The target was a bacterial putative toxin-antitoxin system toxin component of the PIN family.

Target sequence: MIRFVPDTNVLASATIVKGSIPHQIIQAWLRGEAELATSPVLLQELYSVLSRPRIQKYQWMTPEEVAELFRLLTRLAILASGERRVQVIAADPADDFVLSAAVETQAHYIVSGDHHLLEVKAYQGGRIVTPGEFIEILKHRRQEG

Starting antibody Fv, with VH and VL each numbered sequentially: VH: QVQLQQSRAELARPGASVKMSCKASGYSSRYYAMQWVKQRPGQALEWIGYINPHFGIIKNNQKFKDKATLTADKSSSTAYMQLSSLTSDDSAVYYCAREESLGDYWGQGTTLTVSS VL: DIVLTQSPAILSVTPGDSVSLSCRASQSVTFLVHWYQQRSHESPRLLITYLNRRASGIPSRFSGNGSGTDFTLNINSVETEDFGMYFCQQSFSEPLTFGGGTKLEIK

Modelled complex:
């Protein structure tokens, strides 16, 4: 089964635009079409982002639905320990947490729109792809089945 | 305002089965889960499992895998828990709970008494 | 299973006292710890979630802190309505587990 690590913005974007590519990726995960991996530090960052009034103002999900999504992430995702630290992206150390989670969980994909991560292209066996690329990978897997 | 209404107290004999309900009202979220918790008198809470009917997700504590079966009816906003092969150790209060908006929604509890 | 050990088992105080309740996990649960109150003959009520976030409607005299394996619930200036049982819970690993509880009682 395909395993992926989404960055924080991908997860937050799923709550903002109904039917968006990030929202479709979350739905695919919840249908069991891929395994979502993350880490405690990434989840803490996500909780902070989801708690911002600016983000909450524009969410299509109700506050209750956002809380449920977060709970599902804490309960159903594959959690890295967060003990491994990598230092690849000098401009944004938070992106290194995404790489660390992917290495620790042996993820096949890292899903991000962040240009700094995308320029790395691949790290220790994980391919770095956009949300649009990732949803197409999932669609092709379904067709081959 | 959200309310969780649980079915009334049950009295059962050893070896029987019971099915309790937990009905949600005053709320329309489609992305909720219902958790079930056991509490014997004077003892700590035990997590039985949870069900999310929108995504078809059921998670059970392995301790209860042969004891408790969780189901839900989305059309009536009701979650169910069936306890089978009852023994005196199953005598407890059973709560349903919904974790929403940093969740403080618990049912009133259903007391089960198993006696011969 | 992750075991949560609460201490003390019983804490006797006078209203107005400030107290701290301890919860220790058998392994790290990161920030995924929660605190519940249960008054006599009532359902549990969520007080603190995700280590230090007060649930909606919970007074500011309640706070949580800690890290990894050691967690504390603080109650500043205990009020008569605060007497009852307090449980910690972890949601890091399935099965979700609760501590054995601390009974807060009037001295």
């Amino acid at each position: 089964m395909i395993r992926f690590v989404p960055d924080t913005n991908v997860l937050a974007s799923a709550t903002i635009v109904k039917g968006s590519i990030p929202h479709q990726i979350i739905q695919a995960w919840l249908r069991g079409e891929a395994e979502l991996a993350t880490s405690p530090v990434l989840l803490q960052e996500l909780y902070s982002v989801l708690s911002r009034p600016r983000i909450q103002k524009y969410q299509w999900m109700t506050p209750e639905e956002v809380a449920e999504l977060f709970r599902l992430l804490t309960r159903l995702a594959i959690l890295a320990s967060g003990e491994r630290r990598v230092q690849v992206i000098a401009a944004d150390p938070a992106d290194d947490f995404v790489l660390s989670a992917a290495v620790e969980t042996q993820a096949h994909y890292i899903v991000s729109g962040d240009h700094h991560l995308l320029e790395v292209k691949a790290y220790q066996g994980g391919r770095i792809v956009t949300p649009g690329e990732f949803i197409e990978i999932l669609k092709h897997r379904r067709q081959e089945g | 305002q959200v309310q969780l209404q649980q079915s009334r107290a049950e009295l059962a004999r050893p070896g029987a089965s019971v099915k309790m309900s937990c009905k949600a009202s005053g709320y329309s979220s489609r992305y909720y889960a219902m958790q079930w918790v056991k509490q014997r008198p004077g003892q700590a809470l035990e997590w039985i499992g949870y069900i999310n009917p929108h995504f078809g997700i059921i998670k059970n504590n392995q301790k209860f895998k042969d004891k408790a079966t969780l189901t839900a009816d989305k059309s009536s906003s009701t979650a169910y828990m069936q306890l089978s092969s009852l023994t005196s150790d199953d005598s407890a209060v059973y709560y349903c709970a919904r974790e929403e908006s940093l969740g403080d929604y618990w049912g009133q509890g259903t007391t089960l008494t198993v006696s011969s | 299973d992750i075991v949560l050990t609460q201490s003390p088992a019983i804490l006797s105080v006078t209203p107005g006292d400030s107290v701290s309740l301890s919860c220790r996990a058998s392994q790290s649960v990161t920030f995924l710890v929660h605190w519940y109150q249960q008054r006599s003959h009532e359902s549990p009520r969520l007080l603190i979630t995700y280590l230090n976030r007060r649930a909606s409607g919970i007074p500011s005299r309640f706070s949580g802190n800690g890290s990894g394996t050691d967690f504390t619930l603080n109650i500043n200036s205990v009020e008569t309505e605060d007497f009852g049982m307090y449980f910690c819970q972890q949601s890091f690993s399935e099965p979700l587990t609760f501590g054995g509880g601390t009974k807060l009682e009037i001295k």

All structures and changes in binding described here were predicted by computer rather than measured in the lab.

The first mutant, with VH Tyr31→Lys and VH Ala33→Lys, was predicted to bind far less avidly than the starting design, which remained the baseline. In CDR-H1, Tyr31 had rested against target Glu65 and Glu68, while Ala33 only grazed target Glu68 and Arg71. The mutant could not be placed reliably on the target. Lysines might seem a good match for those glutamates, but one at position 33 may also have been repelled by Arg71.

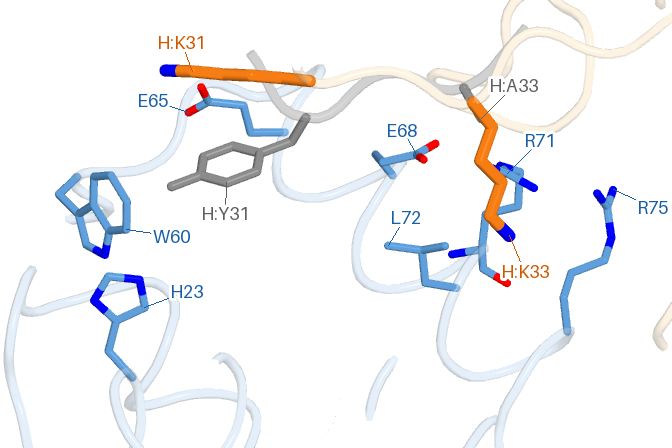
VH Tyr31→Lys and Ala33→Lys laid onto the baseline pose near target Glu65, Glu68 and Arg71, with old side chains gray, new ones orange and target residues blue. These views use one predicted model apiece and draw its polar contacts as dashes; some don't hold up in repeat predictions, and the text doesn't count them.

As a result of VH Ala33→Phe and VL Glu94→Ser, predicted affinity was gained, and this mutant became the baseline. The new ring lay against target Arg71 and Arg75, plausibly because arginine's long stem and flat tip suit an aromatic face. VL Ser94 gave up the glutamate's marginal contact with Arg75. The pose shifted, bringing VH Tyr31, Tyr50 and Phe55 against target Leu72, Arg75 and Leu76, respectively, while VH Asn52 lost its hydrogen bond to target Glu68. The contacts pointed toward the phenylalanine, but neither substitution was tested alone.

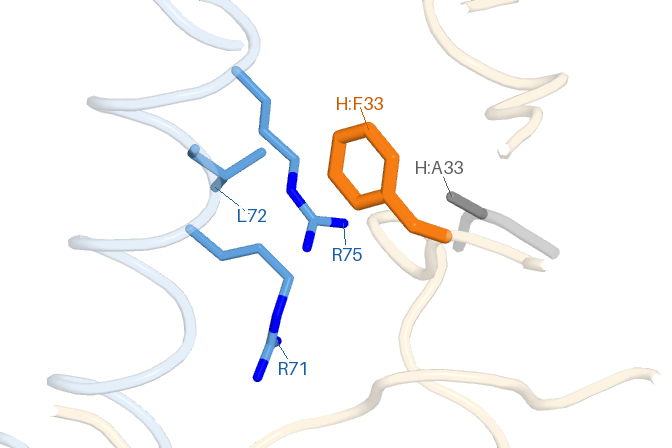
VH Ala33→Phe beside target Arg71, Leu72 and Arg75, with the old binder laid onto the new pose.

With VH Ser101→Leu and VL Leu51→Met installed, the Fv was expected to be a far inferior binder. VH Ser101 had sat against target Glu64 and made a backbone hydrogen bond to Arg71, whereas leucine only skimmed them, perhaps being too bulky to settle there. VL Met51 did not maintain the leucine's contact with target Tyr47, and VH Phe33 also came away from Arg71.

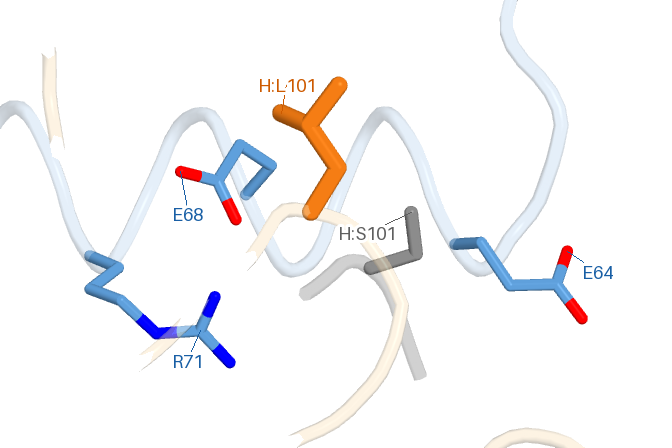
VH Ser101→Leu with target Glu64, Glu68 and Arg71.

The mutant carrying VH Tyr31→Phe and VH Phe33→Asp was modelled as binding much less avidly than the baseline. VH Tyr31 had met target Leu30, Glu68 and Leu72, and VH Phe33 had covered Arg71 and Arg75, but no dependable pose emerged after the change. Aspartate offered those arginines a complementary charge, which may have been a poor exchange for a broad ring. The missing tyrosine hydroxyl could also have mattered.

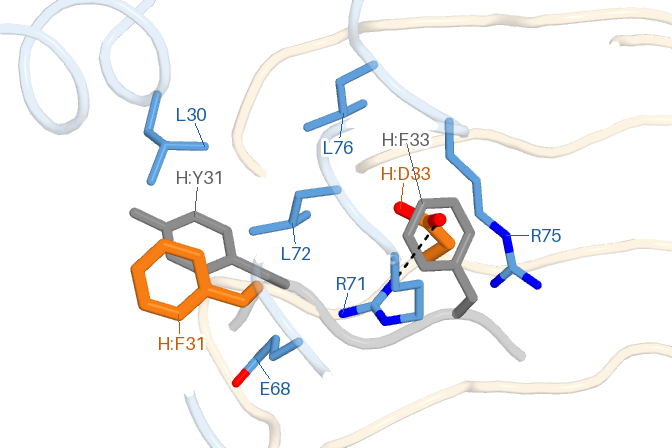
VH Tyr31→Phe and Phe33→Asp among target Leu30, Glu68, Arg71, Leu72 and Arg75.

Following VH Glu99→Arg and VL Leu51→Phe, much of the computed affinity was lost. Glu99, in CDR-H3, had leaned on target Arg71 and formed a salt bridge with Arg75, while VL Leu51 had touched target Tyr47. The mutant's placement was uncertain. Repulsion from a third arginine beside the target's pair was a reasonable explanation, although the larger VL side chain may have contributed.

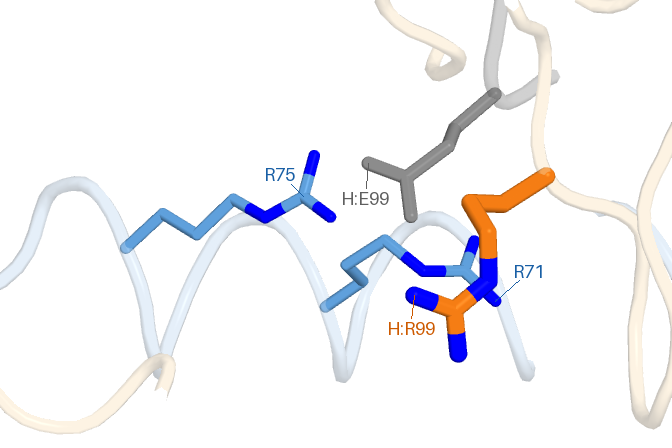
VH Glu99→Arg beside target Arg71 and Arg75.

With VH Glu99→Tyr and VL Phe92→Arg in place, the Fv was predicted to be a roughly equivalent binder, and the baseline was kept. VH Tyr99 retained contact with target Arg71 without the salt bridge to Arg75, and VL residue 92 moved from target Pro40 to Leu79. In the shifted pose, VH Ser101 lost its contacts, but VH Tyr31 gained a hydrogen bond to target Gln27 and contacts with Met61 and Glu65. Such gains may have offset the losses.

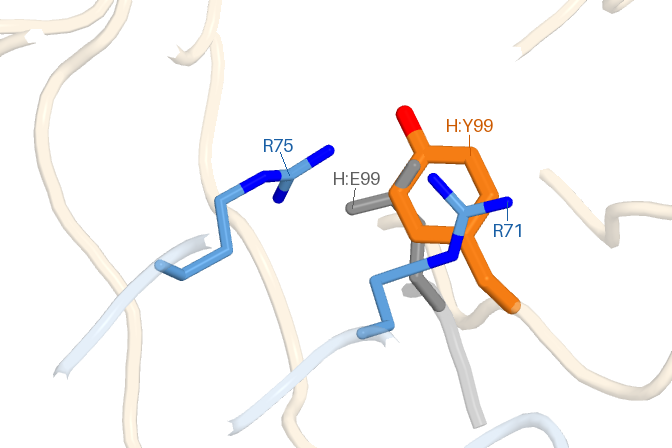
VH Glu99→Tyr beside target Arg71 and Arg75.

The Fv bearing VH Tyr50→Gln and VL Phe92→Tyr was expected to bind far less avidly than the baseline. The original rings had rested on target Arg75 and Pro40, respectively, and the mutant had no trustworthy pose. Glutamine removed an aromatic partner for the arginine, while tyrosine added a polar hydroxyl near a nonpolar contact. Either could have been costly.

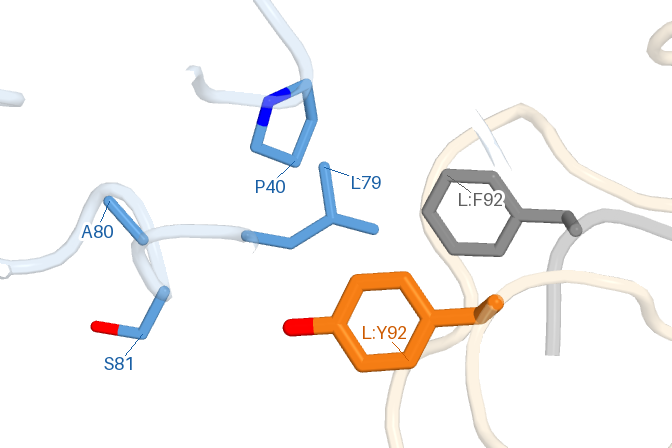
VL Phe92→Tyr near target Pro40, Leu79, Ala80 and Ser81.

As a result of VH Phe55→Met and VH Ser101→His, modelled affinity fell sharply. VH Phe55 had spanned target Leu72 and Leu76, whereas methionine reached Leu30 instead. VH His101 met target Ala67 but lacked the serine's backbone hydrogen bond to Arg71. The pose moved, giving CDR-H1 new contacts while separating VH Leu102 from target Glu64 and Ala67. Like the earlier leucine, histidine suggested that position 101 had little room to spare.

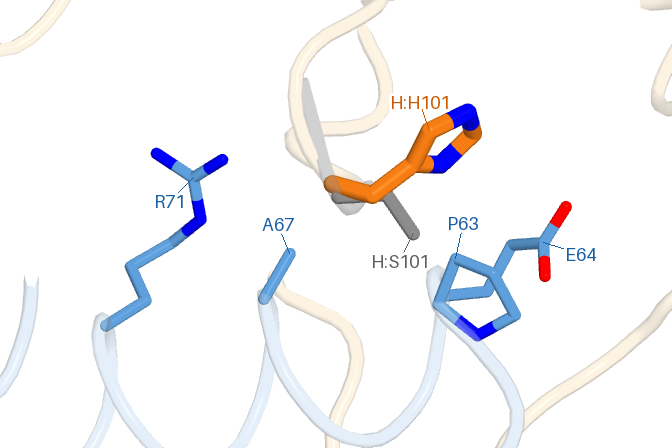
VH Ser101→His near target Pro63, Glu64, Ala67 and Arg71, with the old binder laid onto the new pose.

Installing VH Tyr31→His and VL Tyr50→Arg gave what was predicted to be a greatly inferior binder. Beyond altering the VH contact with target Leu30, Glu68 and Leu72, this removed a VL ring that had lain against target Ala67 and Phe70 and hydrogen-bonded to the backbone of Arg71. No reliable pose was found. A positive charge was probably ill suited to that nonpolar patch next to Arg71.

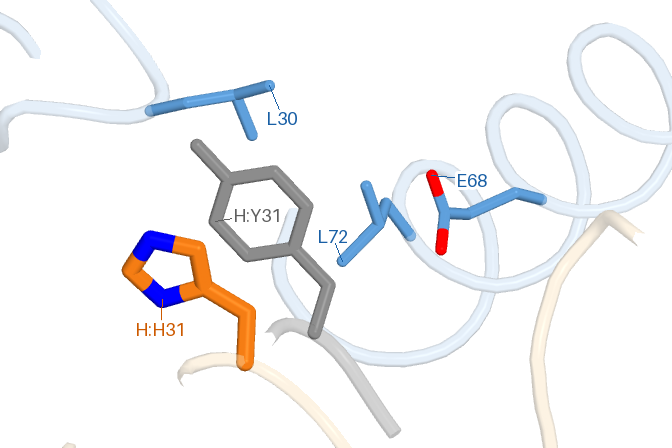
VH Tyr31→His laid onto the baseline pose near target Leu30, Glu68 and Leu72.

The mutant with VH Ile57→Trp and VH Leu102→Tyr was expected to bind about as avidly as the baseline, and was not carried forward. VH Trp57 contacted target Leu76 as isoleucine had. VH Leu102 had nestled against target Pro63, Glu64 and Ala67, but tyrosine merely brushed Glu64. As the pose shifted, VH Tyr31 gained hydrogen bonds with target Leu30 and Arg71, possibly compensating for the reduced CDR-H3 contact.

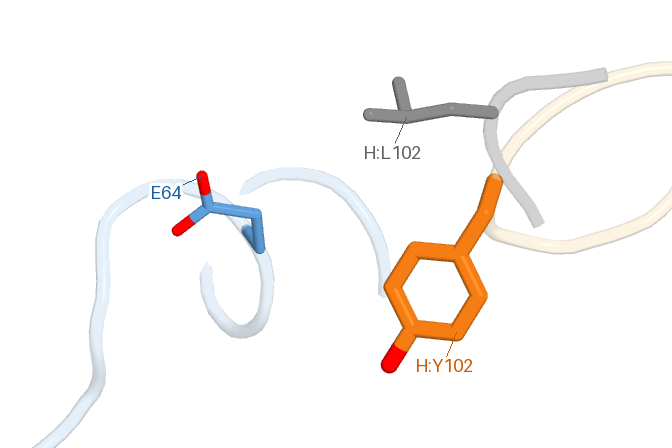
VH Leu102→Tyr near target Glu64, with the old binder laid onto the new pose.

After VH Phe33→Ala and VH Phe55→Tyr, a large amount of predicted affinity was lost. Alanine could not replace the ring against target Arg71 and Arg75, and VH Tyr55 met target Leu30 and Leu72 rather than Leu72 and Leu76. The Fv shifted, forming new hydrogen bonds but losing the one from VH Ser101 to target Arg71. This reversion strengthened the inference that VH Phe33 helped set the pose.

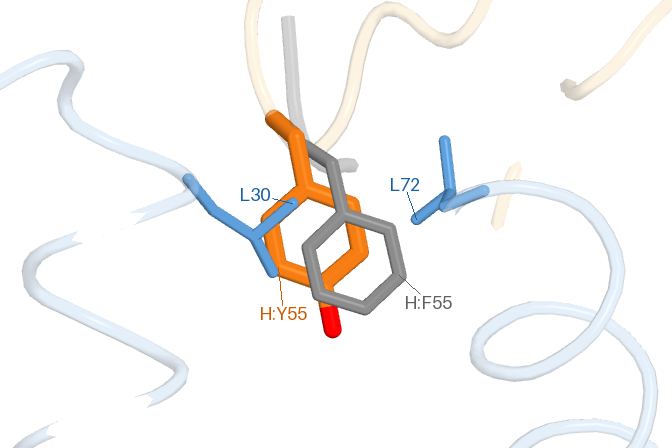
VH Phe55→Tyr near target Leu30 and Leu72, with the old binder laid onto the new pose.

With VH Tyr31→Lys and VH Phe55→Tyr installed, the Fv was predicted to be a superior binder and became the baseline. VH Tyr55 kept the ring's contacts with target Leu72 and Leu76, while VH Lys31 gave up target Leu30 and Leu72 and scarcely reached Glu68. These contacts did not explain the gain. Both substitutions had appeared in unsuccessful mutants, each time alongside a residue other than phenylalanine at VH position 33, so a poor result for a pair had not ruled out its members.

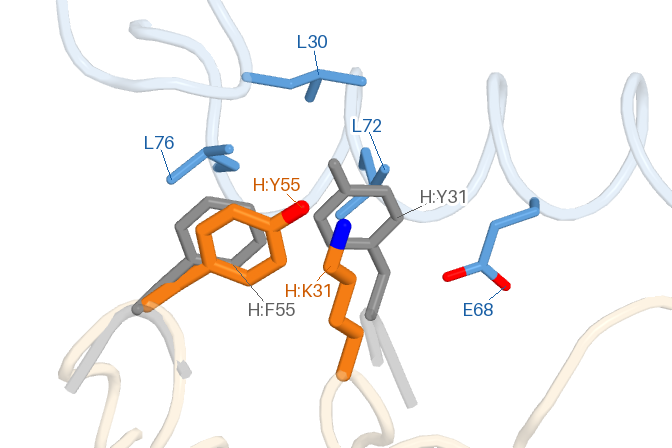
VH Phe55→Tyr and Tyr31→Lys with target Leu30, Glu68, Leu72 and Leu76.

The mutant combining VL Leu32→Phe and VL Ser93→Gly was computed to bind less avidly than this baseline. VL Phe32 kept the contact with target Thr74 and added Leu43, while VL residue 93 had no lasting contact in either form. Elsewhere, VH Ser101 and VL Tyr50 both lost their hydrogen bonds to target Arg71. The larger ring may have gained its extra contact at its neighbours' expense, or glycine may have loosened CDR-L3.

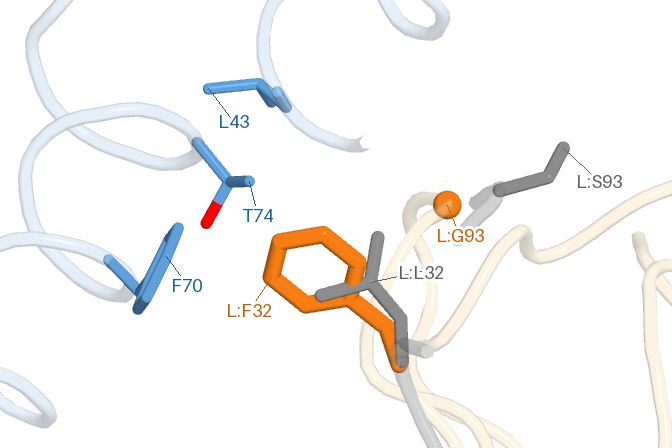
VL Leu32→Phe and Ser93→Gly with target Leu43, Phe70 and Thr74.

As a result of VH Glu99→Met and VL Leu32→Asp, expected affinity dropped steeply. Methionine could not form the salt bridge to target Arg75 and made only glancing contact with either arginine. Aspartate, shorter than leucine and charged, hardly reached target Thr74. VH Phe33 and Ser101 also lost hold of target Arg71, and unlike the mutant with tyrosine at VH position 99, this one gained nothing elsewhere.

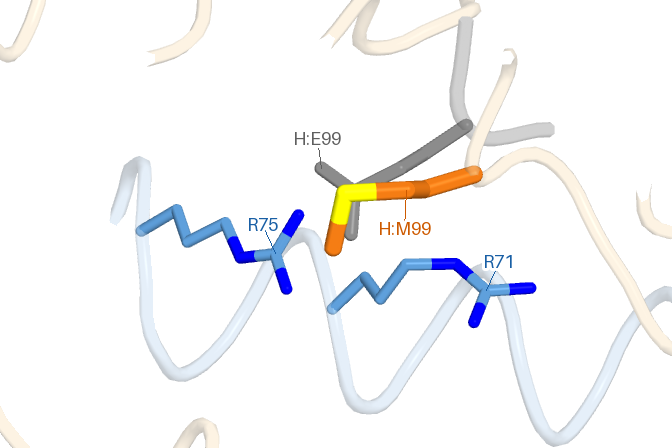
VH Glu99→Met beside target Arg71 and Arg75.

With VH Tyr55→Trp and VL Leu32→His introduced, the Fv was modelled as a far inferior binder. Yet VH Trp55 still lay against target Leu72 and Leu76, VL His32 still met target Thr74, and VL Thr30 gained a contact with target Gln44. The contacts therefore left the loss unexplained, although every mutant that replaced VL Leu32 had fared poorly.

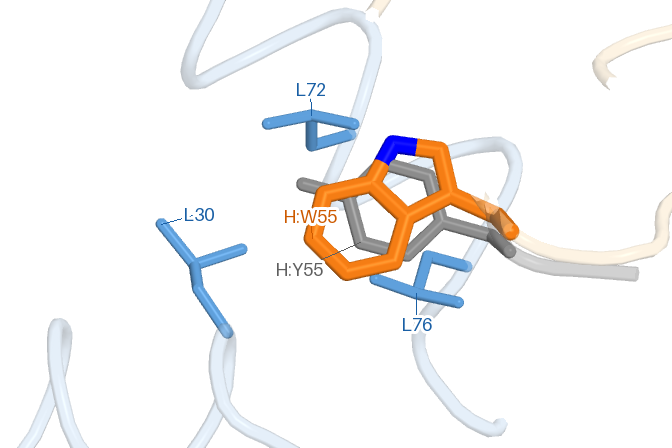
VH Tyr55→Trp with target Leu30, Leu72 and Leu76.

The Fv with VL Tyr50→Leu and VL Phe92→Leu was predicted to bind more avidly than the baseline, and replaced it. VL Leu50 preserved the backbone hydrogen bond to target Tyr47 and the contacts with Ala67 and Phe70, giving up the tyrosine's bond to the Arg71 backbone. VL Leu92 still met target Pro40. Meanwhile, VH Phe33 reached target Leu72, and VL Arg53 gained a hydrogen bond to target Ser51. The smaller nonpolar side chains may together have allowed a closer fit.

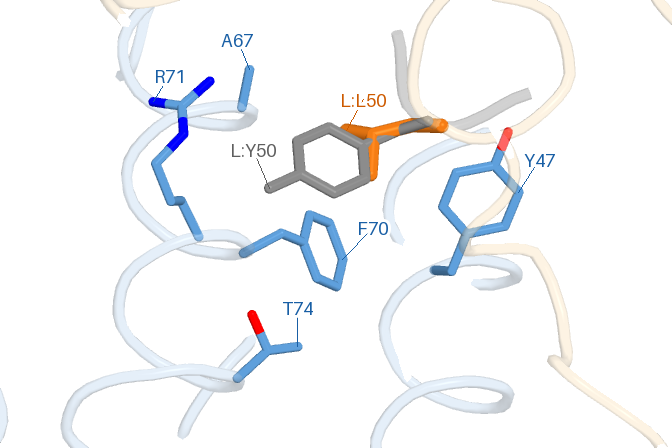
VL Tyr50→Leu among target Tyr47, Ala67, Phe70, Arg71 and Thr74.

Following VL Asn52→Ile and VL Leu96→Gln, much of the predicted affinity was lost. VL Asn52 had hydrogen-bonded to target Tyr47, which the isoleucine side chain could not do, while VL residue 96 stayed at the fringe of target Arg75. The pose shifted, breaking the bond from VL Arg53 to target Ser51 and parting VH Leu102 from target Ala67. The polar contacts of CDR-L2 thus seemed to help position the Fv.

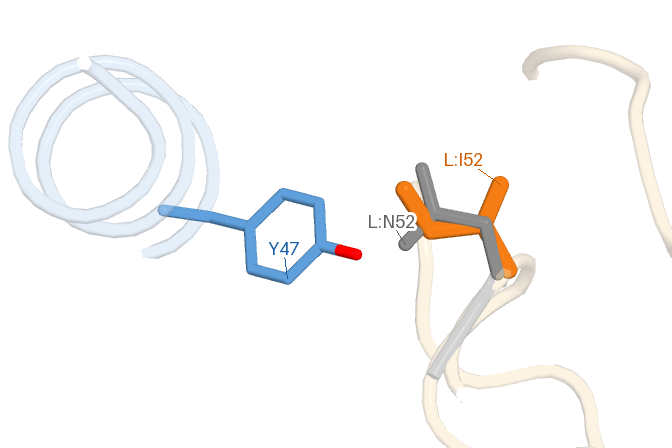
VL Asn52→Ile beside target Tyr47.

The best design overall carried VH Tyr31→Lys, Ala33→Phe and Phe55→Tyr, together with VL Tyr50→Leu, Phe92→Leu and Glu94→Ser. It was predicted to bind far better than the starting design, and its interface was modelled with confidence.

Final sequence: VH: QVQLQQSRAELARPGASVKMSCKASGYSSRKYFMQWVKQRPGQALEWIGYINPHYGIIKNNQKFKDKATLTADKSSSTAYMQLSSLTSDDSAVYYCAREESLGDYWGQGTTLTVSS VL: DIVLTQSPAILSVTPGDSVSLSCRASQSVTFLVHWYQQRSHESPRLLITLLNRRASGIPSRFSGNGSGTDFTLNINSVETEDFGMYFCQQSLSSPLTFGGGTKLEIK

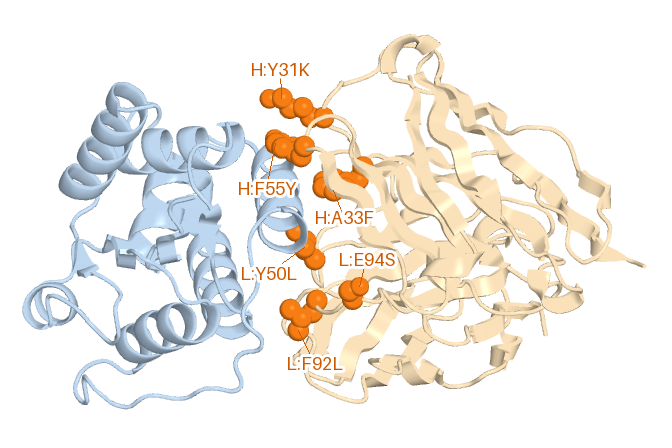
The whole final complex, with the target pale blue, the binder pale orange and side chains that differ from the start as orange spheres.

Taken together, the predictions favored a binder that surrounded target Arg71 and Arg75 with aromatic rings at VH positions 33 and 50 and a glutamate at VH 99. They favored a small residue at VH 101, where serine's backbone bonded to Arg71, and leucine at VH 102 against target Pro63, Glu64 and Ala67. The nonpolar patch of target Leu30, Leu72 and Leu76 suited VH Tyr55, accepted together with VH Lys31, with VH Ile57 also covering Leu76.

On the VL side, the predictions favored leucines at positions 32, 50, 51 and 92, facing target Thr74, Phe70, Tyr47 and Pro40, respectively. VL Phe31, which was never varied, covered target Leu43, Gln44, Tyr47 and Phe70, while VL Asn52 and Arg53 supplied hydrogen bonds to target Tyr47 and Ser51. The predictions disfavored mutants with a charged or tiny residue at VH 33, arginine or methionine at VH 99, bulk at VH 101, arginine at VL 50, or replacements for VL Leu32 or Asn52. Because substitutions always came in pairs, each preference remained an inference, but the favored pattern was rings and an acid around the target's arginines, flanked by moderately sized, mostly nonpolar side chains.